Engineer: The target is the molybdopterin synthase sulfur carrier subunit from Actinomycetota: MATLRLFASAREAAGCGSDTFPEKSVGALLDAAIGRYGTPFAEVLPTCRVWLNGEEADRETALQDSDEVAVLPPVSGGL

The starting antibody Fv, numbered sequentially along each chain, is: VH: QVQLQESGPGLVKPSETLSLTCTVSGYSSSSDVVYNWIRQPFGKGLEWMGYIKDDDETGFNPSLKNRVTISRDTSKNQFSLKLSSVTAADTAVYYCARYDIEKFVVYWGQGTTVTVSS VL: DIQMTQSPSSLSASVGDRVTITCRASQDIDEYVNWYQQKPGKAPKLLIYYAEILQSGVPSRFSGSGSGTDYTFTISSLQPEDIATYFCQQNYSNPITFGGGTKLEIK

Predicted complex (target, then binder):
């Protein structure tokens, strides 16, 4: 299962900072997370960047069991 | 690699306007960038002055009491700071910084010292 | 404005020591915290963002943690090149604010 890491407002919206998902792509994992966490997370997610193992990933990117997907919300100002 | 360089006068008289330019060079594919001015009085902490985004949205530190203007010249890959009505308290090292949102990377200029003195 | 209260203001430690620096925010900032290293005469260098993520190229001896109002920065085994001033910074809300800094020296 891949690990989902949630930071800042995404963590607040989900109510947790880390979770696991059996889905086999980044997009499928994020869709499952919307179902698990509900509307607050669904509203935050489009503003966030998504990384796989520290690098930007798109929805089609395949996942392996040791992979880590991170959801990174925008910050205030420019720093 | 992105590089930033501050330029402008190192000495400004009280009550005048401090004007600095930051020249951005190097390749970047990022389209979500924020340009910032930050200053540091000698031996003191950092003070954020404000930003300008690629869409010309700005935000400023209210502690500077509307003395700050930040603008861009995209044809020259530059952004600028104006600080009006300066006093000795505005003596500091001034940094420009660029945040590339997609990469979570901040690029800093090397800093330029501005002294406000008669 | 969110005040970032950083402690200690200065610190002296030996090579190999574990070093801990703290910041307290005047309100909950939900992990919107950066940590910077600044060497004399140089611009700050971003080490850690979102309270705990290491910037690319930063050695693993650096780490960050915390939640709510209380955040910590740790160097697990101090090296001679770690002599610098360290700052926390919040980007939860404008204006962006910095901690007062911690000057770290090797004794």
């Amino acid at each position: 299962m891949a690990t989902l890491r949630l930071f800042a407002s995404a963590r607040e919206a989900a109510g947790c900072g880390s979770d696991t998902f059996p889905e086999k792509s980044v997009g499928a994992l994020l869709d499952a997370a919307i179902g698990r966490y509900g509307t607050p997370f669904a509203e935050v997610l489009p503003t966030c960047r998504v990384w796989l193992n520290g690098e930007e990933a798109d929805r089609e990117t395949a996942l392996q069991d040791s992979d880590e997907v991170a959801v990174l919300p925008p910050v205030s100002g420019g720093l | 690699q992105v590089q930033l360089q501050e330029s402008g006068p190192g000495l400004v008289k009280p009550s005048e306007t401090l004007s600095l330019t930051c020249t951005v060079s190097g390749y970047s594919s990022s389209s979500d960038v924020v340009y910032n001015w930050i200053r540091q009085p000698f031996g003191k902490g950092l003070e954020w002055m404000g930003y300008i985004k690629d869409d010309d949205e700005t935000g400023f530190n209210p502690s500077l009491k509307n003395r700050v203007t930040i603008s861009r010249d995209t044809s020259k890959n530059q952004f600028s700071l104006k600080l009006s009505s300066v006093t000795a308290a505005d003596t500091a090292v001034y940094y420009c910084a660029r945040y590339d949102i997609e990469k979570f990377v901040v690029y800093w200029g090397q800093g330029t010292t501005v002294t406000v003195s008669s | 404005d969110i005040q970032m209260t950083q402690s200690p203001s200065s610190l002296s430690a030996s090579v190999g020591d574990r070093v801990t620096i703290t910041c307290r925010a005047s309100q909950d900032i939900d992990e919107y915290v950066n940590w910077y290293q600044q060497k004399p005469g140089k611009a700050p260098k971003l080490l850690i963002y979102y309270a705990e993520i290491l910037q690319s190229g930063v050695p693993s001896r650096f780490s960050g943690s915390g939640s709510g109002t209380d955040y910590t920065f740790t160097i697990s085994s101090l090296q001679p090149e770690d002599i610098a001033t360290y700052f926390c910074q919040q980007n939860y809300s404008n204006p962006i604010t910095f901690g007062g800094g911690t000057k770290l020296e090797i004794k």

Analyst: All structures and changes in binding here are computed predictions, not measurements.

Engineer: What does light-chain N91→D do? The asparagine touches target V75 and L79 and hydrogen-bonds to the S76 and L79 backbones.

Analyst: It ranks far worse than the starting design, our reference, and yields no reliable pose. L79 ends the target chain, so its terminal carboxylate may repel an aspartate, which also lacks the amide's hydrogen-bond donor.

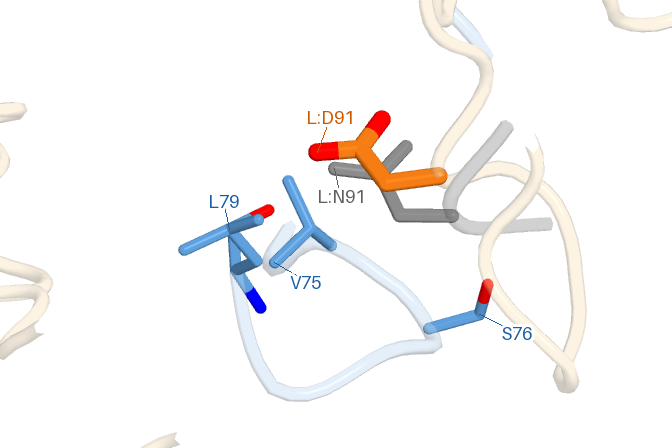
Light-chain N91→D by target V75, S76 and L79, with the old side chain gray, the new orange and target residues blue. Dashes in these pictures mark polar contacts in a single prediction; the text goes by what most predictions agree on, which may be fewer bonds.

Engineer: And light-chain N91→F/I96→V? Like N91, I96 meets the target's tail, at G77 and L79.

Analyst: This variant is inferior by the score, and its placement is uncertain. Phenylalanine cannot make the amide's hydrogen bond and may crowd the tail, but neither replacement is isolated.

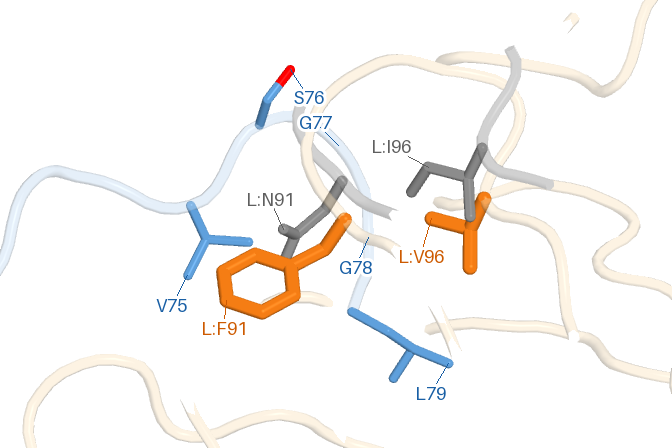
Light-chain N91→F/I96→V with target V75 through L79.

Engineer: What about light-chain Y32→M/Y50→F/I53→V? Y32 touches target A8 and V75 and hydrogen-bonds to S9. Y50 lies against F7, A8, L72, P73 and V75, bonding to the P73 backbone, and I53 touches F7.

Analyst: Together they are predicted to diminish binding. M32 keeps only V75, F50 only F7 and L72, and V53 has no stable contact. Light-chain E31 also stops packing against target R11. Losing both hydroxyls and so much packing probably adds up.

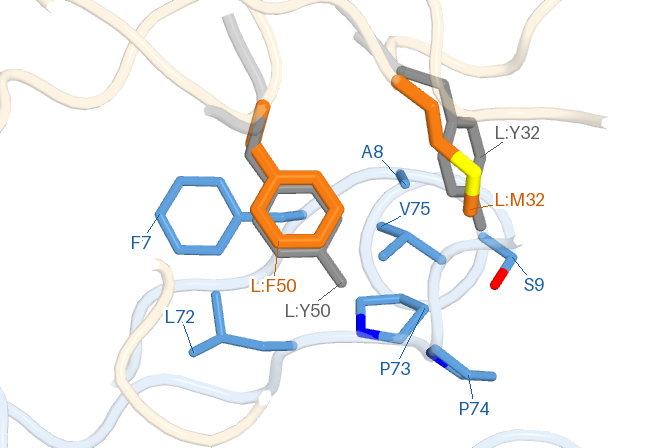
Light-chain Y32→M and Y50→F with target F7, A8, S9 and L72 through V75.

Engineer: Light-chain N94 hydrogen-bonds to target S76 and the G77 backbone. How does N94→D fare?

Analyst: It ranks about level with the reference. The aspartate gives up the G77 bond for a second one to S76, apparently an even trade.

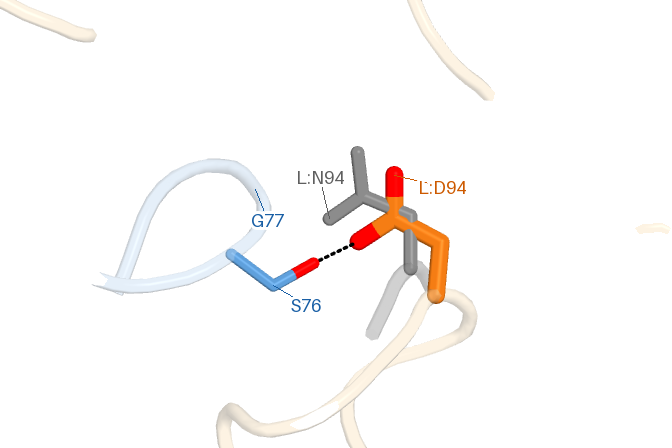
Light-chain N94→D beside target S76 and G77.

Engineer: Take heavy-chain E102→K/F104→Y with light-chain Y32→W. E102 forms a salt bridge with target R49 but lies near E56, F104 contacts R49, W51 and L72, and Y32 bonds to S9.

Analyst: The combination ranks worse, with no dependable pose. Lysine could clash electrostatically with R49, or the larger aromatics could fit poorly, but these possibilities cannot be separated.

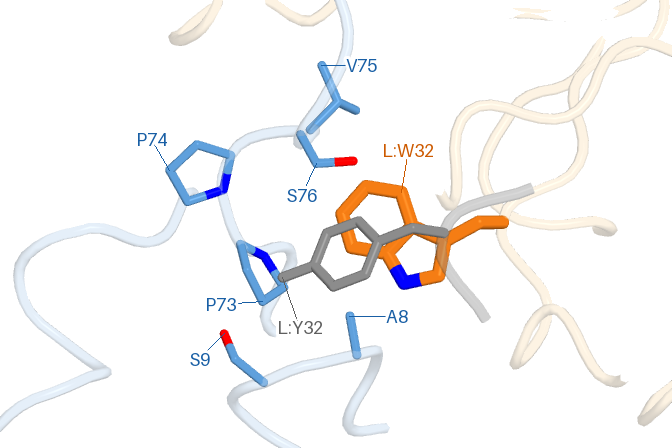
Light-chain Y32→W with target A8, S9 and P73 through S76.

Engineer: Consider light-chain E31→P/Y32→R/Y49→I. E31 has a salt bridge to target R11, Y32 sits against A8, S9 and V75, and framework Y49 only grazes W51.

Analyst: Predicted binding is essentially unchanged. P31 merely brushes F7 and R11, but light-chain D30 takes over the salt bridge. R32 touches A8 and bonds to the P74 backbone, while I49 packs against W51. The new contacts seem to offset the losses.

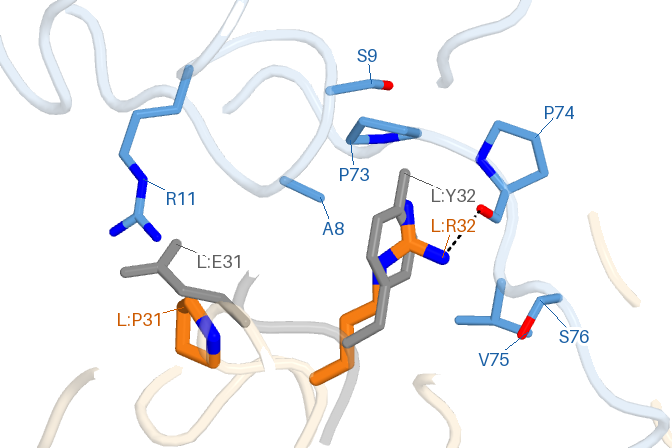
Light-chain E31→P and Y32→R with target A8, S9, R11 and P73 through S76.

Engineer: Light-chain D30 touches target A8 and sits close to E12. What happens with D30→N?

Analyst: It is predicted to boost binding and becomes the reference. Asparagine keeps the A8 contact and hydrogen-bonds to E12. The likely benefit is relief of repulsion between two acids, with little change in shape.

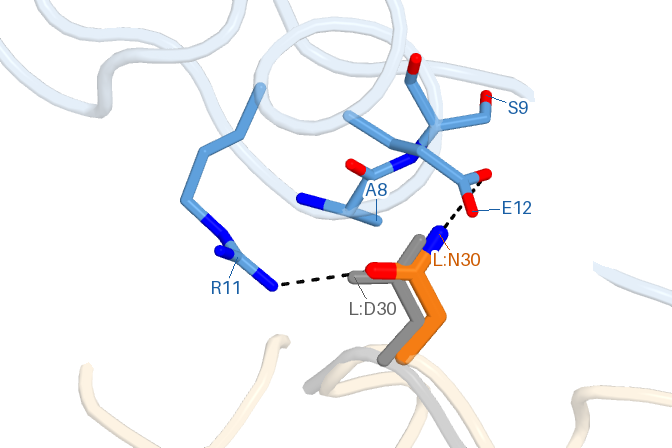
Light-chain D30→N beside target A8, S9, R11 and E12.

Engineer: How about light-chain Y32→P/Y50→R? Both tyrosines contact target A8 and V75, with Y32 bonding to S9 and Y50 to the P73 backbone.

Analyst: The pair is far inferior by the score, and no trustworthy pose emerges. Proline may distort the loop, and arginine may be a poor match for the largely nonpolar patch that Y50 covers.

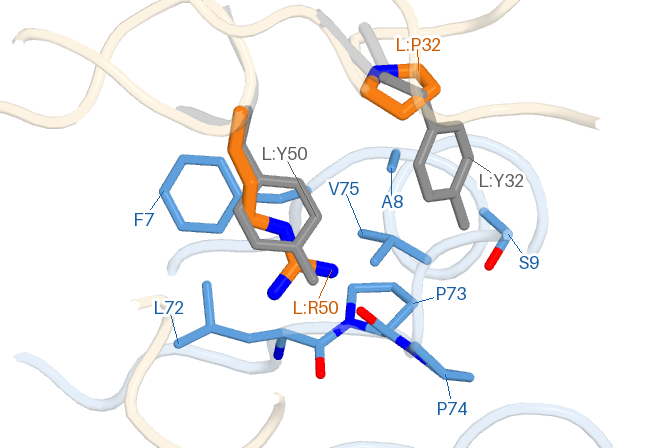
Light-chain Y32→P/Y50→R, laid onto the reference pose, with target F7, A8, S9 and L72 through V75.

Engineer: Suppose heavy-chain D32→E/V106→I accompanies light-chain N91→D. D32 pairs with target R49, V106 touches L79, and N91 bonds to the S76 and L79 backbones.

Analyst: That ranks worse. Both heavy-chain positions keep their contacts. D91 holds V75 and S76 but lets go of L79, and light-chain N34 and N94 lose their bonds to L79 and G77. Given its result alone, the aspartate is the likeliest cause.

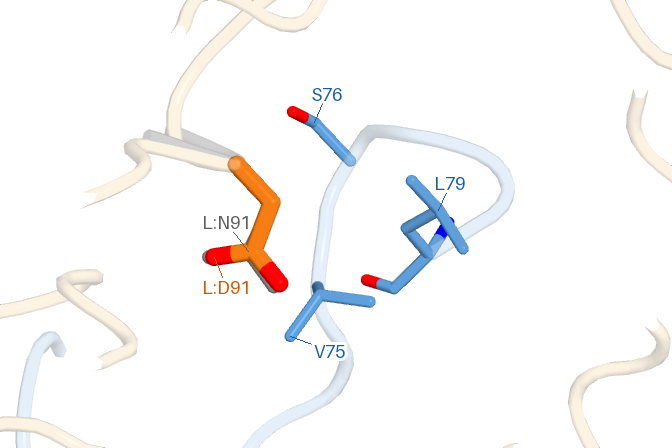
Light-chain N91→D with target V75, S76 and L79.

Engineer: In the reference, light-chain E31 bonds to the target's A8 backbone and forms a salt bridge with R11. What does E31→I give?

Analyst: It is predicted to diminish binding sharply. Isoleucine contacts F7 instead, and the bonds from light-chain Y32 to S9 and N34 to L79 disappear. Losing the acid probably unsettles the pose. The earlier proline variant may have coped because D30 could then pair with R11, whereas N30 has no charge.

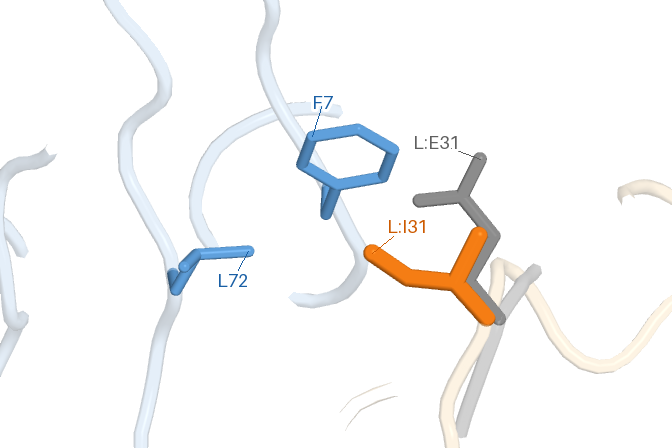
Light-chain E31→I near target F7 and L72, with the old binder laid onto the new pose.

Engineer: What of heavy-chain Y51→G with light-chain Y32→L? Y51 rests against target G77, and Y32 contacts A8, S9 and V75.

Analyst: This ranks far worse. G51 makes no lasting contact and L32 hardly reaches V75. Light-chain Y50 also loses A8, and N94 its bond to G77. Removing two rings plausibly leaves gaps, though either could dominate.

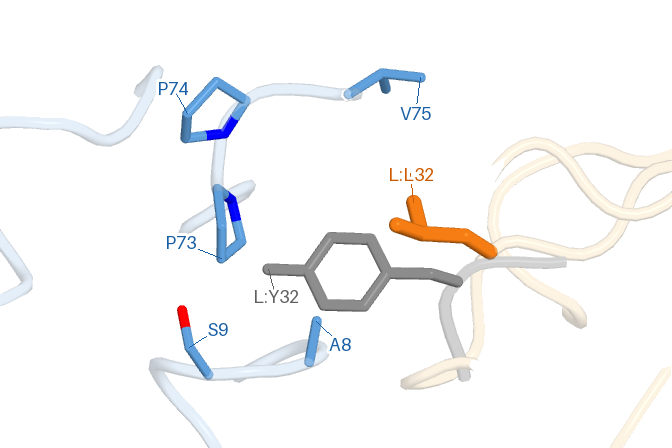
Light-chain Y32→L with target A8, S9 and P73 through V75.

Engineer: And heavy-chain Y99→V with light-chain Y32→N? Y99 touches target V75 and G78, and Y32 also meets V75, along with A8 and S9.

Analyst: By the score, it is far inferior. V99 contacts G78 and L79, N32 only skims A8 and V75, and heavy-chain V106 and light-chain N91 stop packing against L79. Two shorter side chains may leave V75 poorly covered.

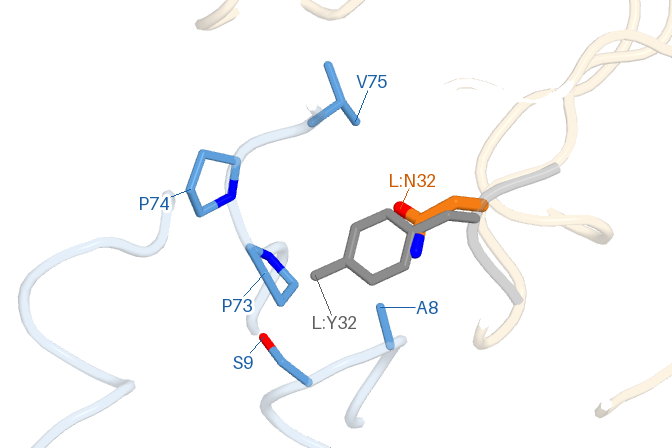
Light-chain Y32→N with target A8, S9 and P73 through V75.

Engineer: Light-chain N30 touches target A8 and bonds to E12. Where does N30→M land?

Analyst: It ranks about the same, so N30 stays. Methionine lies against S9 and E12 without the hydrogen bond, and light-chain E31 loses its bond to A8. This suggests that removing the negative charge at position 30 matters more than bonding to E12.

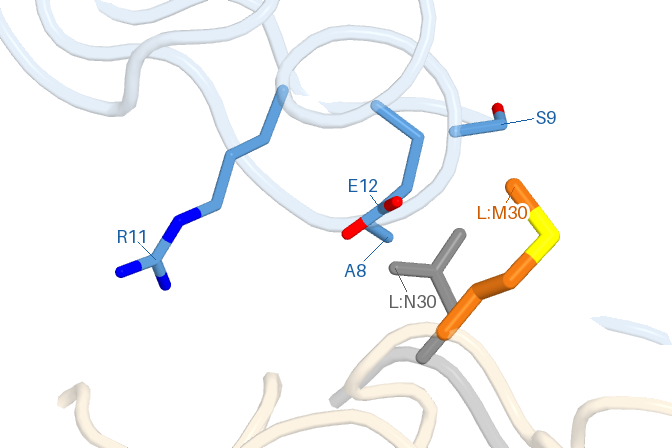
Light-chain N30→M beside target A8, S9, R11 and E12.

Engineer: How does heavy-chain Y99→R with light-chain I53→L compare? Y99 contacts target V75 and G78, and I53 contacts F7.

Analyst: It is superior by the score, and both replacements are carried forward. R99 lies against G78 and L79, and L53 keeps F7. Heavy-chain F104 moves from W51 and L72 to V75, while V106 loses L79. Valine at 99 touched the same residues as arginine, so packing alone explains little. Positive charge near the target's C-terminus may help, but neither replacement can be credited separately.

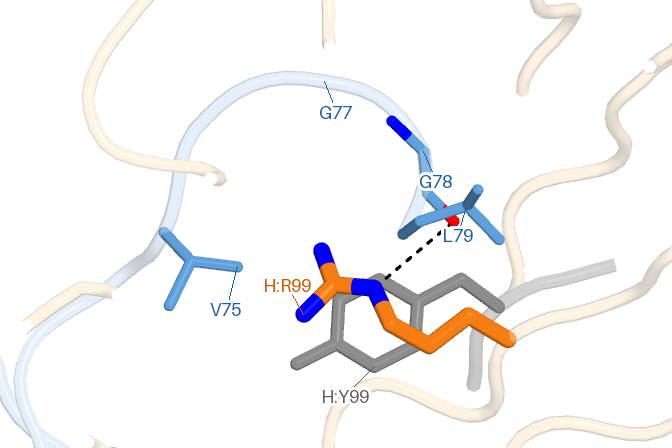
Heavy-chain Y99→R with target V75, G77, G78 and L79.

Engineer: Heavy-chain I101 makes only glancing contact with target R49. What does I101→Q do?

Analyst: Predicted binding holds about steady, and the reference stays. The backbone of Q101 bonds to R49 and heavy-chain F104 regains W51, yet these added contacts bring no evident advantage.

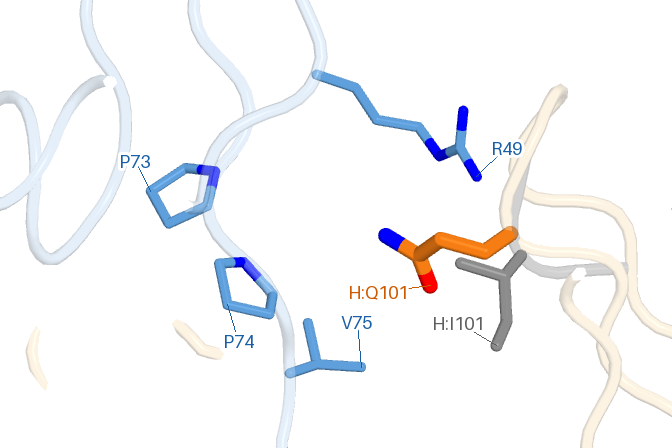
Heavy-chain I101→Q with target R49 and P73 through V75.

Engineer: And heavy-chain I101→Q/K103→R with light-chain I96→V? I101 and K103 just brush target R49 and W51 respectively, while I96 contacts G77 and L79.

Analyst: This variant ranks better and becomes the reference. Q101 bonds to R49 through its backbone and touches V75, R103 remains peripheral, and V96 keeps both contacts. On the heavy chain, R99 gains V75 and a bond to the G77 backbone, and W108 reaches L79. N36 and R99 stop packing against G78, and Y51 loses G77. The smaller valine may let the tail settle differently. Q101 alone changed little, so the gain probably depends on one or both of the other replacements.

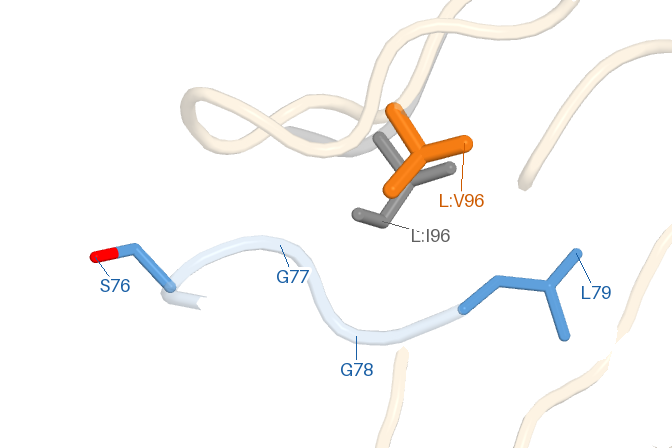
Light-chain I96→V with target S76 through L79.

Engineer: Which design is best overall?

Analyst: That one, with heavy-chain Y99→R/I101→Q/K103→R and light-chain D30→N/I53→L/I96→V. It ranks far better than the start, and its interface is predicted with confidence: VH: QVQLQESGPGLVKPSETLSLTCTVSGYSSSSDVVYNWIRQPFGKGLEWMGYIKDDDETGFNPSLKNRVTISRDTSKNQFSLKLSSVTAADTAVYYCARRDQERFVVYWGQGTTVTVSS VL: DIQMTQSPSSLSASVGDRVTITCRASQDINEYVNWYQQKPGKAPKLLIYYAELLQSGVPSRFSGSGSGTDYTFTISSLQPEDIATYFCQQNYSNPVTFGGGTKLEIK

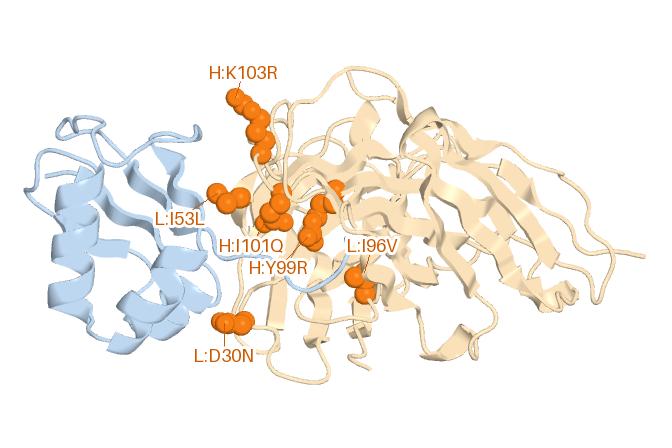
The whole final complex, target pale blue and binder pale orange, with side chains that differ from the start as orange spheres.

Engineer: What does this target want from a binder?

Analyst: The predictions favor enclosing its tail, V75 through L79, between the two chains. Glycines offer mainly backbone, so neutral hydrogen-bonding side chains suit this region: heavy-chain N36 and light-chain Q89, N91 and N94. Heavy-chain I38 and W108 and light-chain V96 supply nonpolar packing around L79. Heavy-chain R99 fits here too, though its own contribution is uncertain.

Across target F7, A8 and L72 through V75, the predictions favor light-chain Y32 and Y50, which combine broad rings with hydrogen bonds. Arginine at 32 is tolerated in one combination. Charges should match locally, with acids at light-chain 31 and 52 facing target R11 and R5, and a neutral residue at light-chain 30 beside E12.

They argue against an acid at light-chain 91, although 94 accepts one, against leaving R11 without an acidic partner, and against stripping several aromatic contacts at once.